# Designing a minibinder for a bacterial leucyl aminopeptidase domain

This site mixes nonpolar side chains, backbone groups along a strand, and charges of both signs. A binder has to cover the greasy patches without stranding polar groups away from water. The target is a bacterial peptidase M17 leucyl aminopeptidase N-terminal domain-containing protein, and the binder has 67 residues. All structures and binding effects here are computed by a model, not measured in a laboratory.

Target sequence: MQLNLSTHPPDQQRHKCLVLGFFSDEKPPRGICGLMDWRLNGMISREIKQGHVSGDFKEKVAIPYPERIGSELLFLFGLGNLVDLSYDRIYTAAYEIAGAVDAMKLTEFTFDLPGEGRSELTTAGILEAMMTGYFDFLSDDVSKLANFSICLVTSSERLKGIEQGIVQFHKNVKHLGSVDFSALELHFT

Starting binder: GEIRFRIKLGGSTDVKVILEVPFSEEGEELLEEYVEEAEEEEEKDDDDVSFLSLIDFIEQLQKLSNN

Co-folded model of the target and the binder:
Amino acid sequence: MQLNLSTHPPDQQRHKCLVLGFFSDEKPPRGICGLMDWRLNGMISREIKQGHVSGDFKEKVAIPYPERIGSELLFLFGLGNLVDLSYDRIYTAAYEIAGAVDAMKLTEFTFDLPGEGRSELTTAGILEAMMTGYFDFLSDDVSKLANFSICLVTSSERLKGIEQGIVQFHKNVKHLGSVDFSALELHFT
Amino acid sequence: GEIRFRIKLGGSTDVKVILEVPFSEEGEELLEEYVEEAEEEEEKDDDDVSFLSLIDFIEQLQKLSNN
């Protein structure tokens, strides 16, 4: 499993598959999901207001070929109420996200840290839980684990917390296999 | 508008699909037929390649609508 970092604005980049978590008690969506909603002229907010999308835990929503953003597939994962967010829930979501992406026959996706800065959970803890969930799903198949590439979209201000999360993840998995970490793209402004 | 439907990934995982509809009336009818056929195929104990086929089909419909 390869982890790449990007600090480029996610609405100005191309993605094969952009995975975003969202919450049932945030109306309209916030964070990167809120940014994409705005680029889609409020599409996600309208679906929520109309009751077609809820943000309930494990809800999965695919938006193929969205016309106003550079993602071939936008994949939304419901995390329930932000006030109830836990590392266990994030781990479970990450496990199921990796499973859904694999079932779509993709070997890569871009993701964010859902709820980061809006809960008591730390940047490092969220990343550790997500990476562990991805790893645990992929580790049953050495070929998938070796060929899977994930890209974290983040900002320069969060890089220290991200490094801490990577270190903690390594401590958890160092005896099970190798994870190649590379910064394919760092945006310095 | 949007067209909304559901698929099963890997035969068991429900995913809601939301499409903005820039299609012609003919394209919308073709998409609805394709979705109905795909849902019937997912209920069979066959294979689970339907999502990639759906994505390719949507891409073809979008190309037709842009003309």

Every mutation is in the binder. Each design is made from, and compared with, the working design, meaning the best so far.

## 1. What does p.Glu2Arg + p.Leu19Glu + p.Phe51Val + p.Leu52Phe do?

It is predicted to weaken binding greatly, and the complex cannot be modelled reliably. Originally, binder Glu2 pairs with target Arg46, while binder Leu19, Phe51 and Leu52 lean on target Pro64, Met104 and Lys105, respectively. Any of these changes could be responsible.

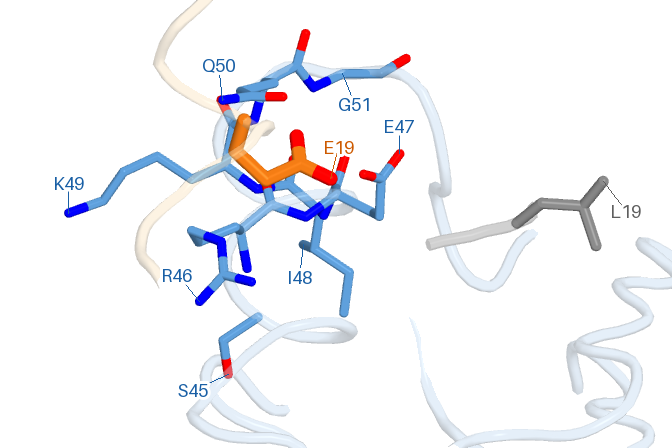
p.Leu19Glu overlaid on the earlier pose beside target Ser45 through Gly51, with the old side chain gray, the new one orange and target residues blue. Each close-up shows one of several predicted models, with close polar atoms joined by dashes; a bond that most other predictions lack is treated as absent in the text.

## 2. How does p.Lys16Ala + p.Glu20Phe + p.Phe51Leu + p.Ile55Trp fare?

This is a poorer predicted binder, with an uncertain placement. The mutations remove the charges behind salt bridges from binder Lys16 to target Glu59 and from binder Glu20 to target Arg68. Tryptophan may also crowd target Pro64 and Tyr65, but the effects cannot be separated.

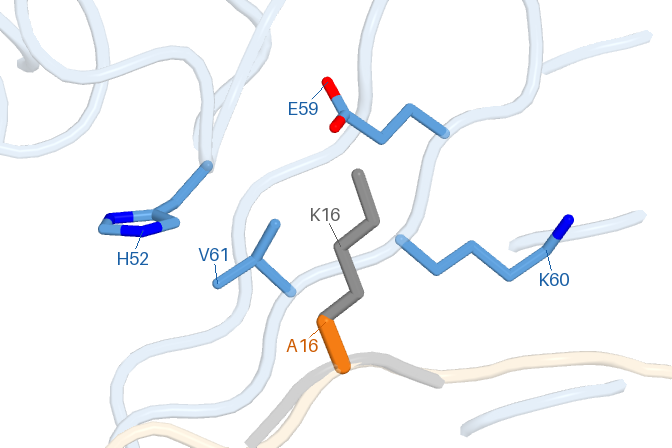
p.Lys16Ala with target His52, Glu59, Lys60 and Val61.

## 3. What comes of p.Glu2Lys + p.Lys16Tyr + p.Phe51Leu + p.Leu52Phe?

The set is predicted to diminish binding and yields no trustworthy complex. Tyrosine cannot reproduce the binder lysine's salt bridge to target Glu59, and leucine offers target Leu73 and Met104 less surface than phenylalanine. Neither explanation is tested alone.

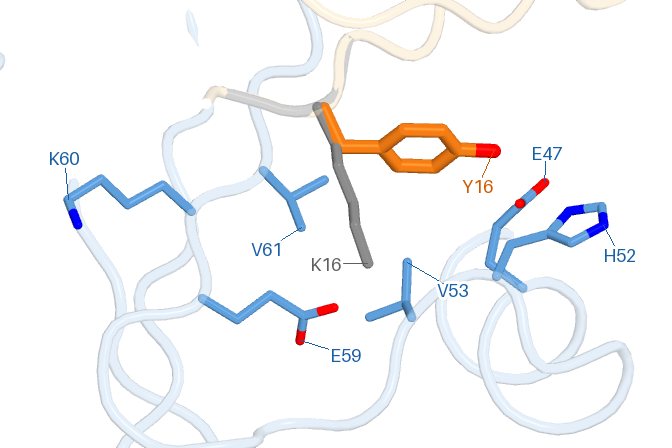
p.Lys16Tyr with target Glu47, His52, Glu59 and Val61.

## 4. What is the effect of p.Leu30Arg?

Predicted binding is essentially unchanged, so the starting binder remains the working design. Position 30 lies in the binder's first helix, where neither side chain keeps in touch with the target.

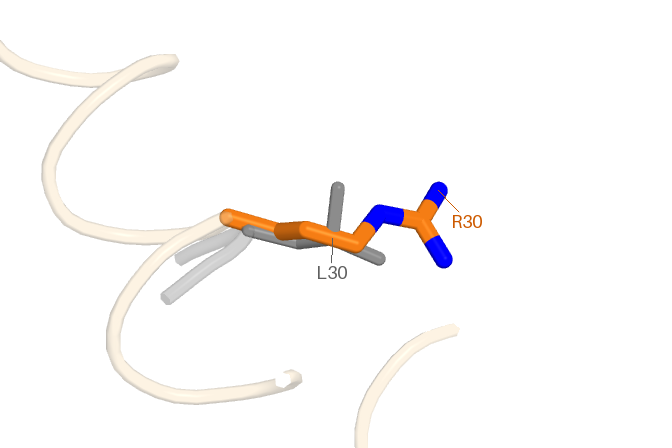
p.Leu30Arg, with no target residue near enough to draw.

## 5. What does p.Leu19Glu do alone?

It makes a much poorer predicted binder, with no dependable pose. Leu19, on the binder's second strand, rests against target Pro64. A carboxylate is probably costly in this nonpolar setting, and this mutation could by itself account for the loss in design 1.

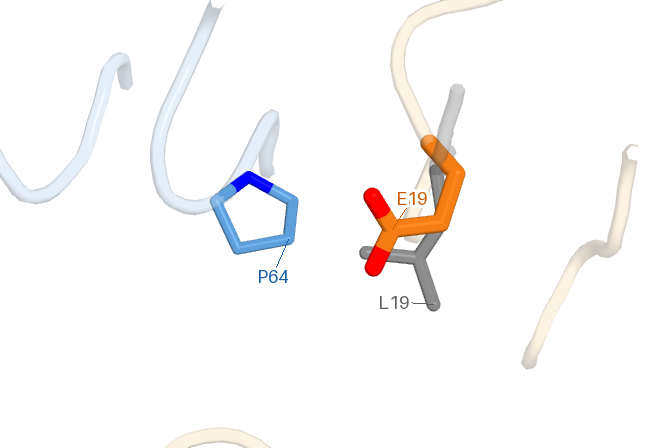
p.Leu19Glu with target Pro64.

## 6. How does p.Phe23Gln fare?

Predicted binding holds about level, and the mutation is not kept. Neither residue at this binder loop position engages the target consistently. Elsewhere, binder Asp48 reaches target Lys105, and binder Glu20 approaches the similarly charged target Glu67.

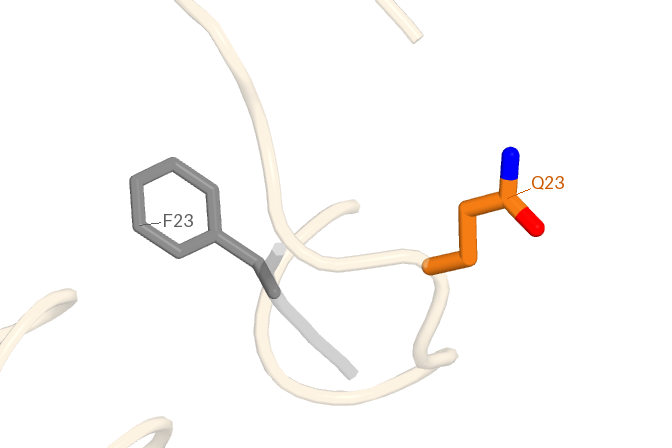
p.Phe23Gln, with the old binder overlaid on the new pose and no target residue near enough to draw.

## 7. What follows from p.Leu9Lys + p.Gly10Thr + p.Val17Met + p.Ile18Lys?

Binding is predicted to weaken sharply, and the binder's placement becomes doubtful. Binder Leu9 normally touches target Ala100 and Met104, while binder Ile18 lies against target Met43, Glu47 and Val61. Lysines in these largely nonpolar spots are plausible culprits, though the other mutations may contribute.

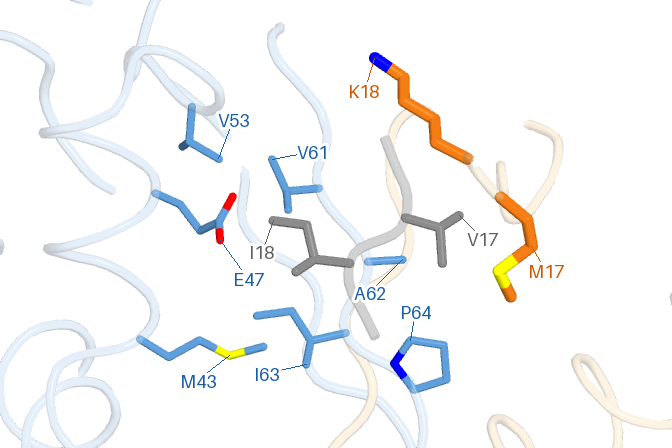
p.Ile18Lys + p.Val17Met overlaid on the earlier pose, with target Met43, Glu47, Val61 and Pro64.

## 8. What does p.Glu2Lys do alone?

It leaves predicted binding about the same and is set aside. Binder Glu2 pairs with target Arg46 but sits near target Glu47. Lysine reverses this, pairing with Glu47 beside the positive Arg46, and also touches target Met43. Binder Glu20 loses its bridge to target Arg68. Either charge at position 2 seems to bring both attraction and repulsion, so the loss in design 3 probably involves its other mutations.

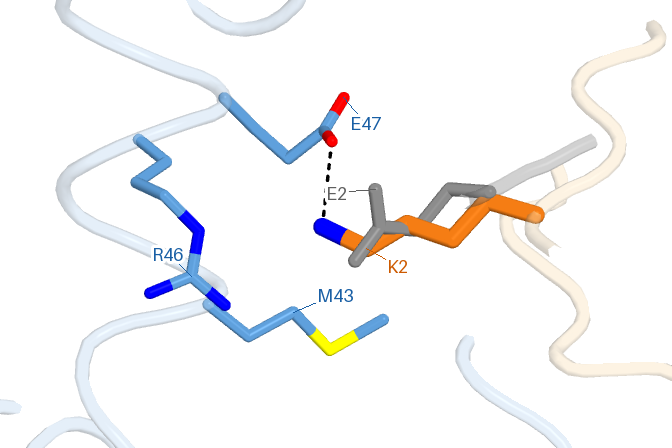
p.Glu2Lys with target Met43, Arg46 and Glu47.

## 9. What comes of p.Glu20Lys + p.Pro22Lys + p.Phe51Leu + p.Leu52Glu?

The result is a poorer predicted binder whose position is unresolved. Binder Lys20 could repel target Arg68, the glutamate's former partner. However, p.Phe51Leu also appears in designs 2 and 3, so it is another suspect.

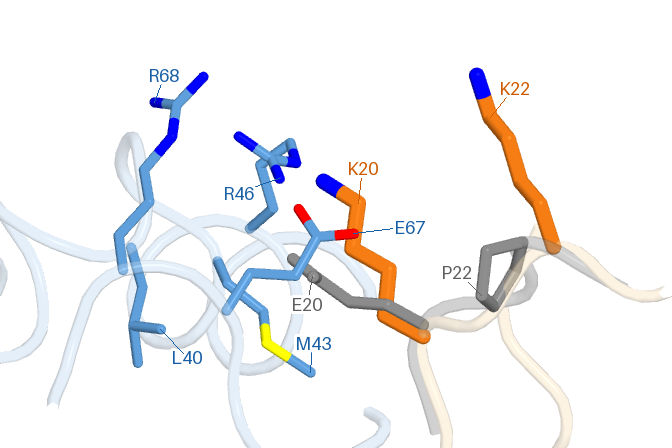
p.Glu20Lys + p.Pro22Lys with target Met43, Arg46, Glu67 and Arg68.

## 10. How does p.Arg4Gln + p.Thr13Gln + p.Lys16Glu + p.Ile58Tyr fare?

It is predicted to diminish binding heavily, leaving no reliable complex. Binder Arg4 gives up the charge that pairs with target Glu47, and binder Glu16 would face the acidic target Glu59. Those changes may matter, as may extra bulk at binder position 58 beside target Pro64 and Tyr65.

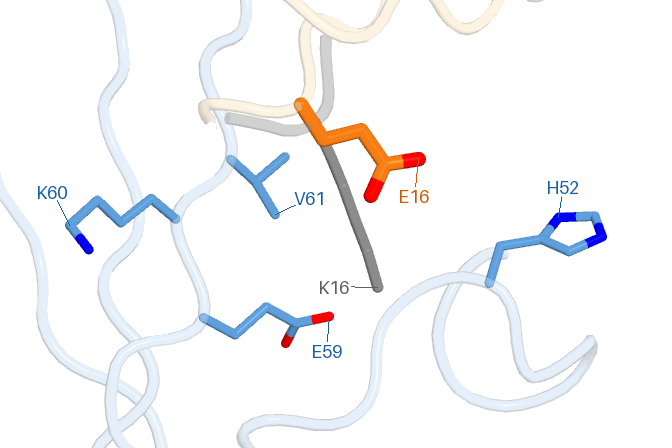
p.Lys16Glu with target His52, Glu59, Lys60 and Val61.

## 11. What is the effect of p.Leu52Tyr?

Predicted binding hardly moves, and the working design stays. In this binder loop, leucine touches target Lys105, whereas tyrosine contacts both target Met104 and Lys105 and hydrogen-bonds to their backbone. Binder Leu19 meanwhile leaves target Pro64, which may offset the gain. That tolerated loss suggests design 5 suffers from the added charge more than from a missing contact.

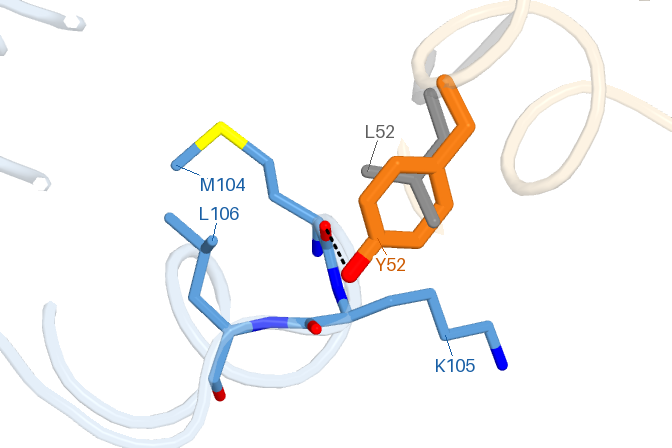
p.Leu52Tyr with target Met104, Lys105 and Leu106.

## 12. What does p.Gln62Glu do?

It makes no appreciable difference to predicted binding and is not adopted. Both side chains, in the binder's second helix, lie against target Tyr65. Their similar shape apparently matters more than their charge.

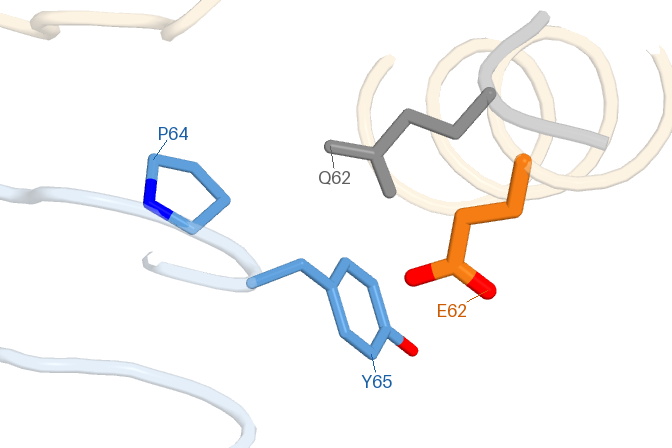
p.Gln62Glu with target Pro64 and Tyr65.

## 13. What follows from p.Phe51Tyr + p.Ile55Glu + p.Ile58Leu + p.Glu59Ala?

These mutations are predicted to weaken binding, and the pose is uncertain. Binder Ile55 and Ile58 normally cover target Pro64 and Tyr65, and binder Glu59 hydrogen-bonds to that tyrosine. Alanine cannot make that side-chain bond, and a charge at position 55 may suit the rings poorly. No single cause is established.

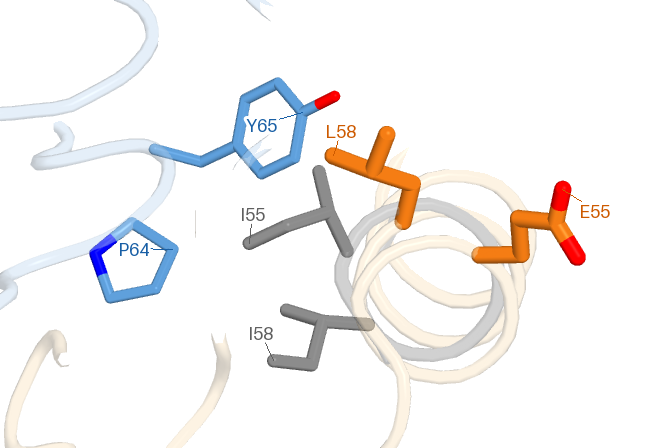
p.Ile58Leu + p.Ile55Glu overlaid on the earlier pose, with target Pro64 and Tyr65.

## 14. What is the effect of p.Leu9Phe?

It is predicted to boost binding greatly and becomes the working design. On the binder's first strand, leucine touches target Ala100 and Met104, whereas phenylalanine lies against target Ala103 and Met104. The broad ring probably covers this nonpolar helical surface better.

Binder Thr13 now reaches target Ala100, and binder Glu41 pairs with target Lys105. The gain comes despite losing the bridge from binder Glu20 to target Arg68 and the hydrogen bond from binder Glu59 to target Tyr65.

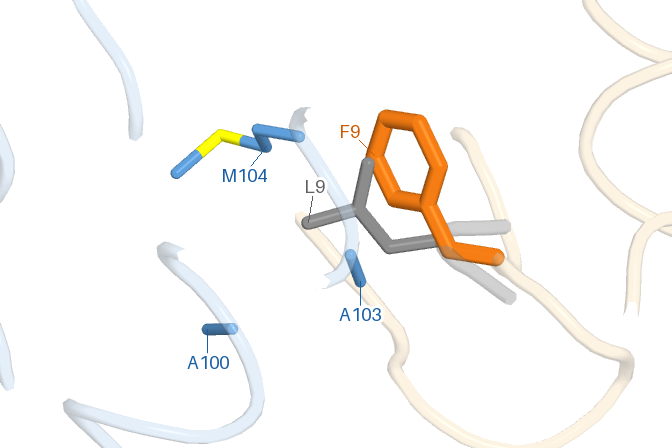
p.Leu9Phe with target Ala100, Ala103 and Met104.

## 15. How does p.Lys16Leu + p.Val21Lys + p.Leu52Arg + p.Ile55Leu fare?

This is a better predicted binder, and all four mutations join the working design. Binder Leu16 gives up lysine's bonds to target Glu59 and His52, yet keeps its contact with target Val61 and its backbone pairing with target Lys60 and Ala62. The salt bridge therefore appears dispensable, which weakens it as an explanation for designs 2 and 3.

Binder Leu55 keeps isoleucine's contacts with target Pro64, Tyr65, Glu72 and Leu73, and adds a hydrogen bond from its backbone to Tyr65. Binder Lys21 only grazes target Glu67, and position 52 has no lasting contact before or after. No one mutation can take the credit.

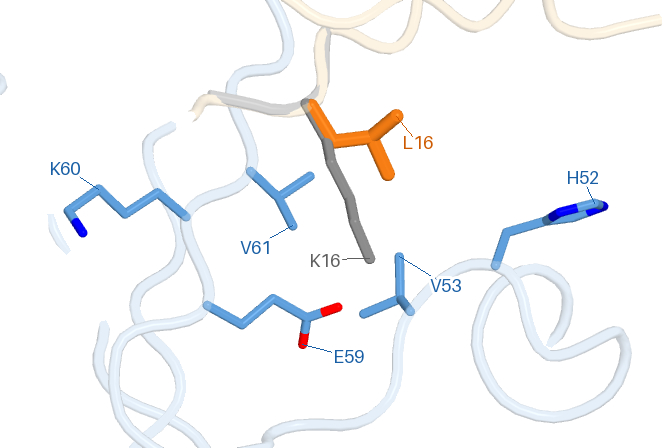
p.Lys16Leu with target His52, Glu59, Lys60 and Val61.

## 16. What comes of p.Val17Phe + p.Ser53Trp + p.Leu54Met + p.Gln62Tyr?

It is a far poorer predicted binder. Binder Phe17 reaches target Ala62 as well as Pro64, and binder Tyr62 sits more firmly on target Tyr65. But binder positions 53 and 54 let go of target Lys105 and Met104, binder Leu55 leaves Pro64, and the bridge from binder Glu41 to Lys105 disappears. The added bulk may unseat the second helix.

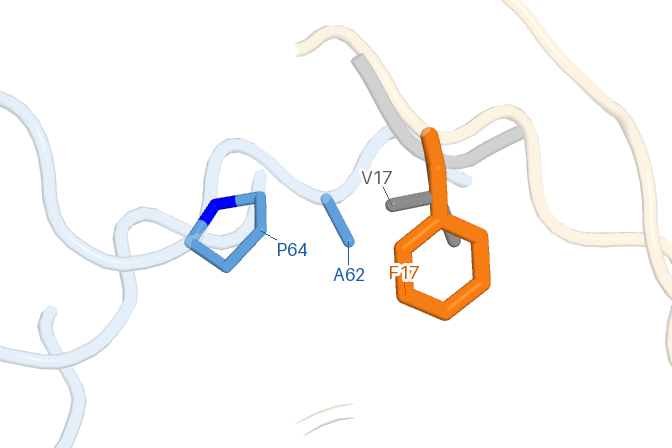
p.Val17Phe with target Ala62 and Pro64.

## 17. What does p.Glu20Gln + p.Glu40Asp + p.Phe51Val + p.Leu54Ala do?

The combination is predicted to weaken binding substantially. Binder Gln20 removes a repulsion with target Glu67 while still bonding to its backbone, and binder Val51 touches target Met104 as well as Lys105. However, binder Ala54 no longer reaches Met104, and binder Ile18 leaves target Met43. Like design 16, this hints that Leu54 matters, without isolating it.

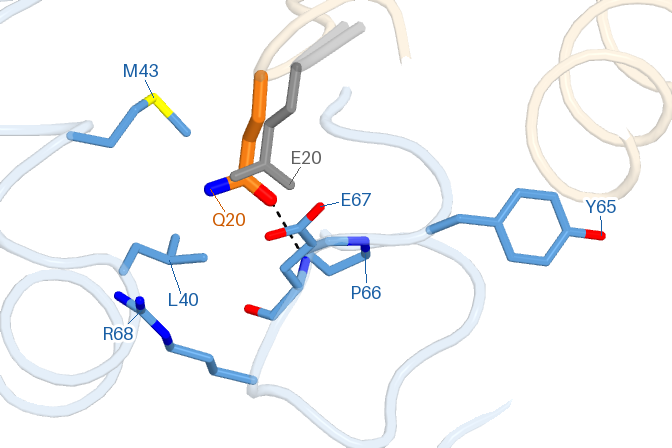
p.Glu20Gln with target Met43, Glu67 and Arg68.

## 18. What follows from p.Asp14His + p.Phe51Arg + p.Leu55Ala + p.Ile58Leu?

They are predicted to diminish binding severely, and no credible pose emerges. Alanine at binder position 55 is probably too short to span target Pro64, Tyr65, Glu72 and Leu73, and binder Arg51 could repel target Lys105. Their separate effects are unknown.

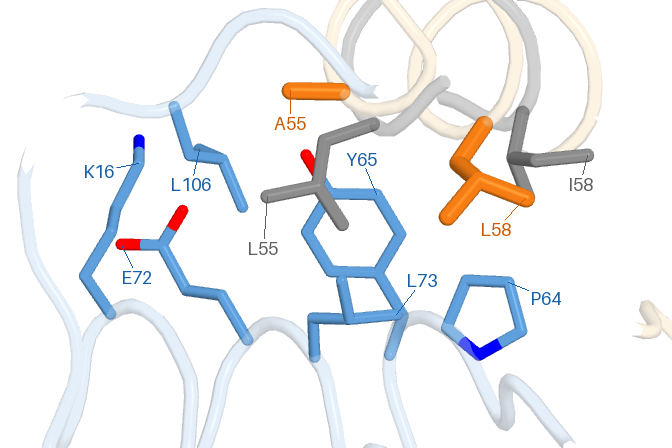
p.Leu55Ala + p.Ile58Leu overlaid on the earlier pose, with target Pro64, Tyr65, Glu72 and Leu73.

## What does this target want from a binder?

The best overall is design 15, carrying p.Leu9Phe + p.Lys16Leu + p.Val21Lys + p.Leu52Arg + p.Ile55Leu. It is a far better predicted binder than the start, and its interface is modelled with confidence.

Final binder: GEIRFRIKFGGSTDVLVILEKPFSEEGEELLEEYVEEAEEEEEKDDDDVSFRSLLDFIEQLQKLSNN

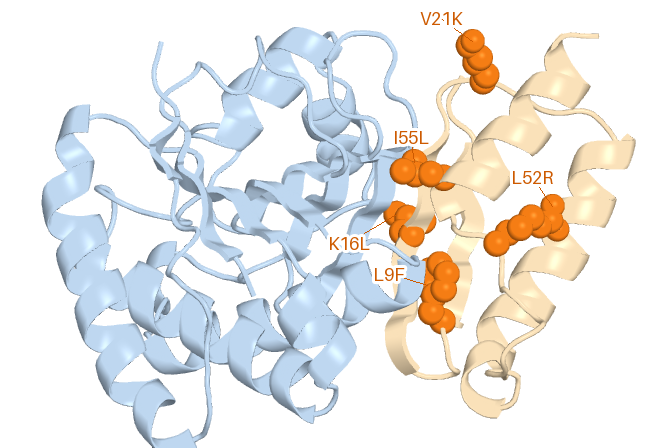
The final complex, with the target pale blue, the binder pale orange and side chains that differ from the start as orange spheres.

The predictions favor a binder strand whose positions 16 and 18 pair with the target backbone at Lys60 and Ala62, with nonpolar side chains from 15 to 19 covering target Met43, Val61 and Pro64. The clearest single gain is phenylalanine at binder position 9, against target Ala103 and Met104. Less directly, they favor binder Leu54 on Met104 and branched nonpolar residues at 55 and 58 over target Pro64 and Tyr65.

Around this core, binder Arg4 pairs with target Glu47 and binder Glu41 with target Lys105, though neither is tested alone. Binder positions 2, 23, 30, 52 and 62 tolerate the single mutations tried. The predictions argue against glutamate at binder position 19 and, more tentatively, against charges at 9, 18 and 55, replacing Phe51, or shrinking 54 and 55.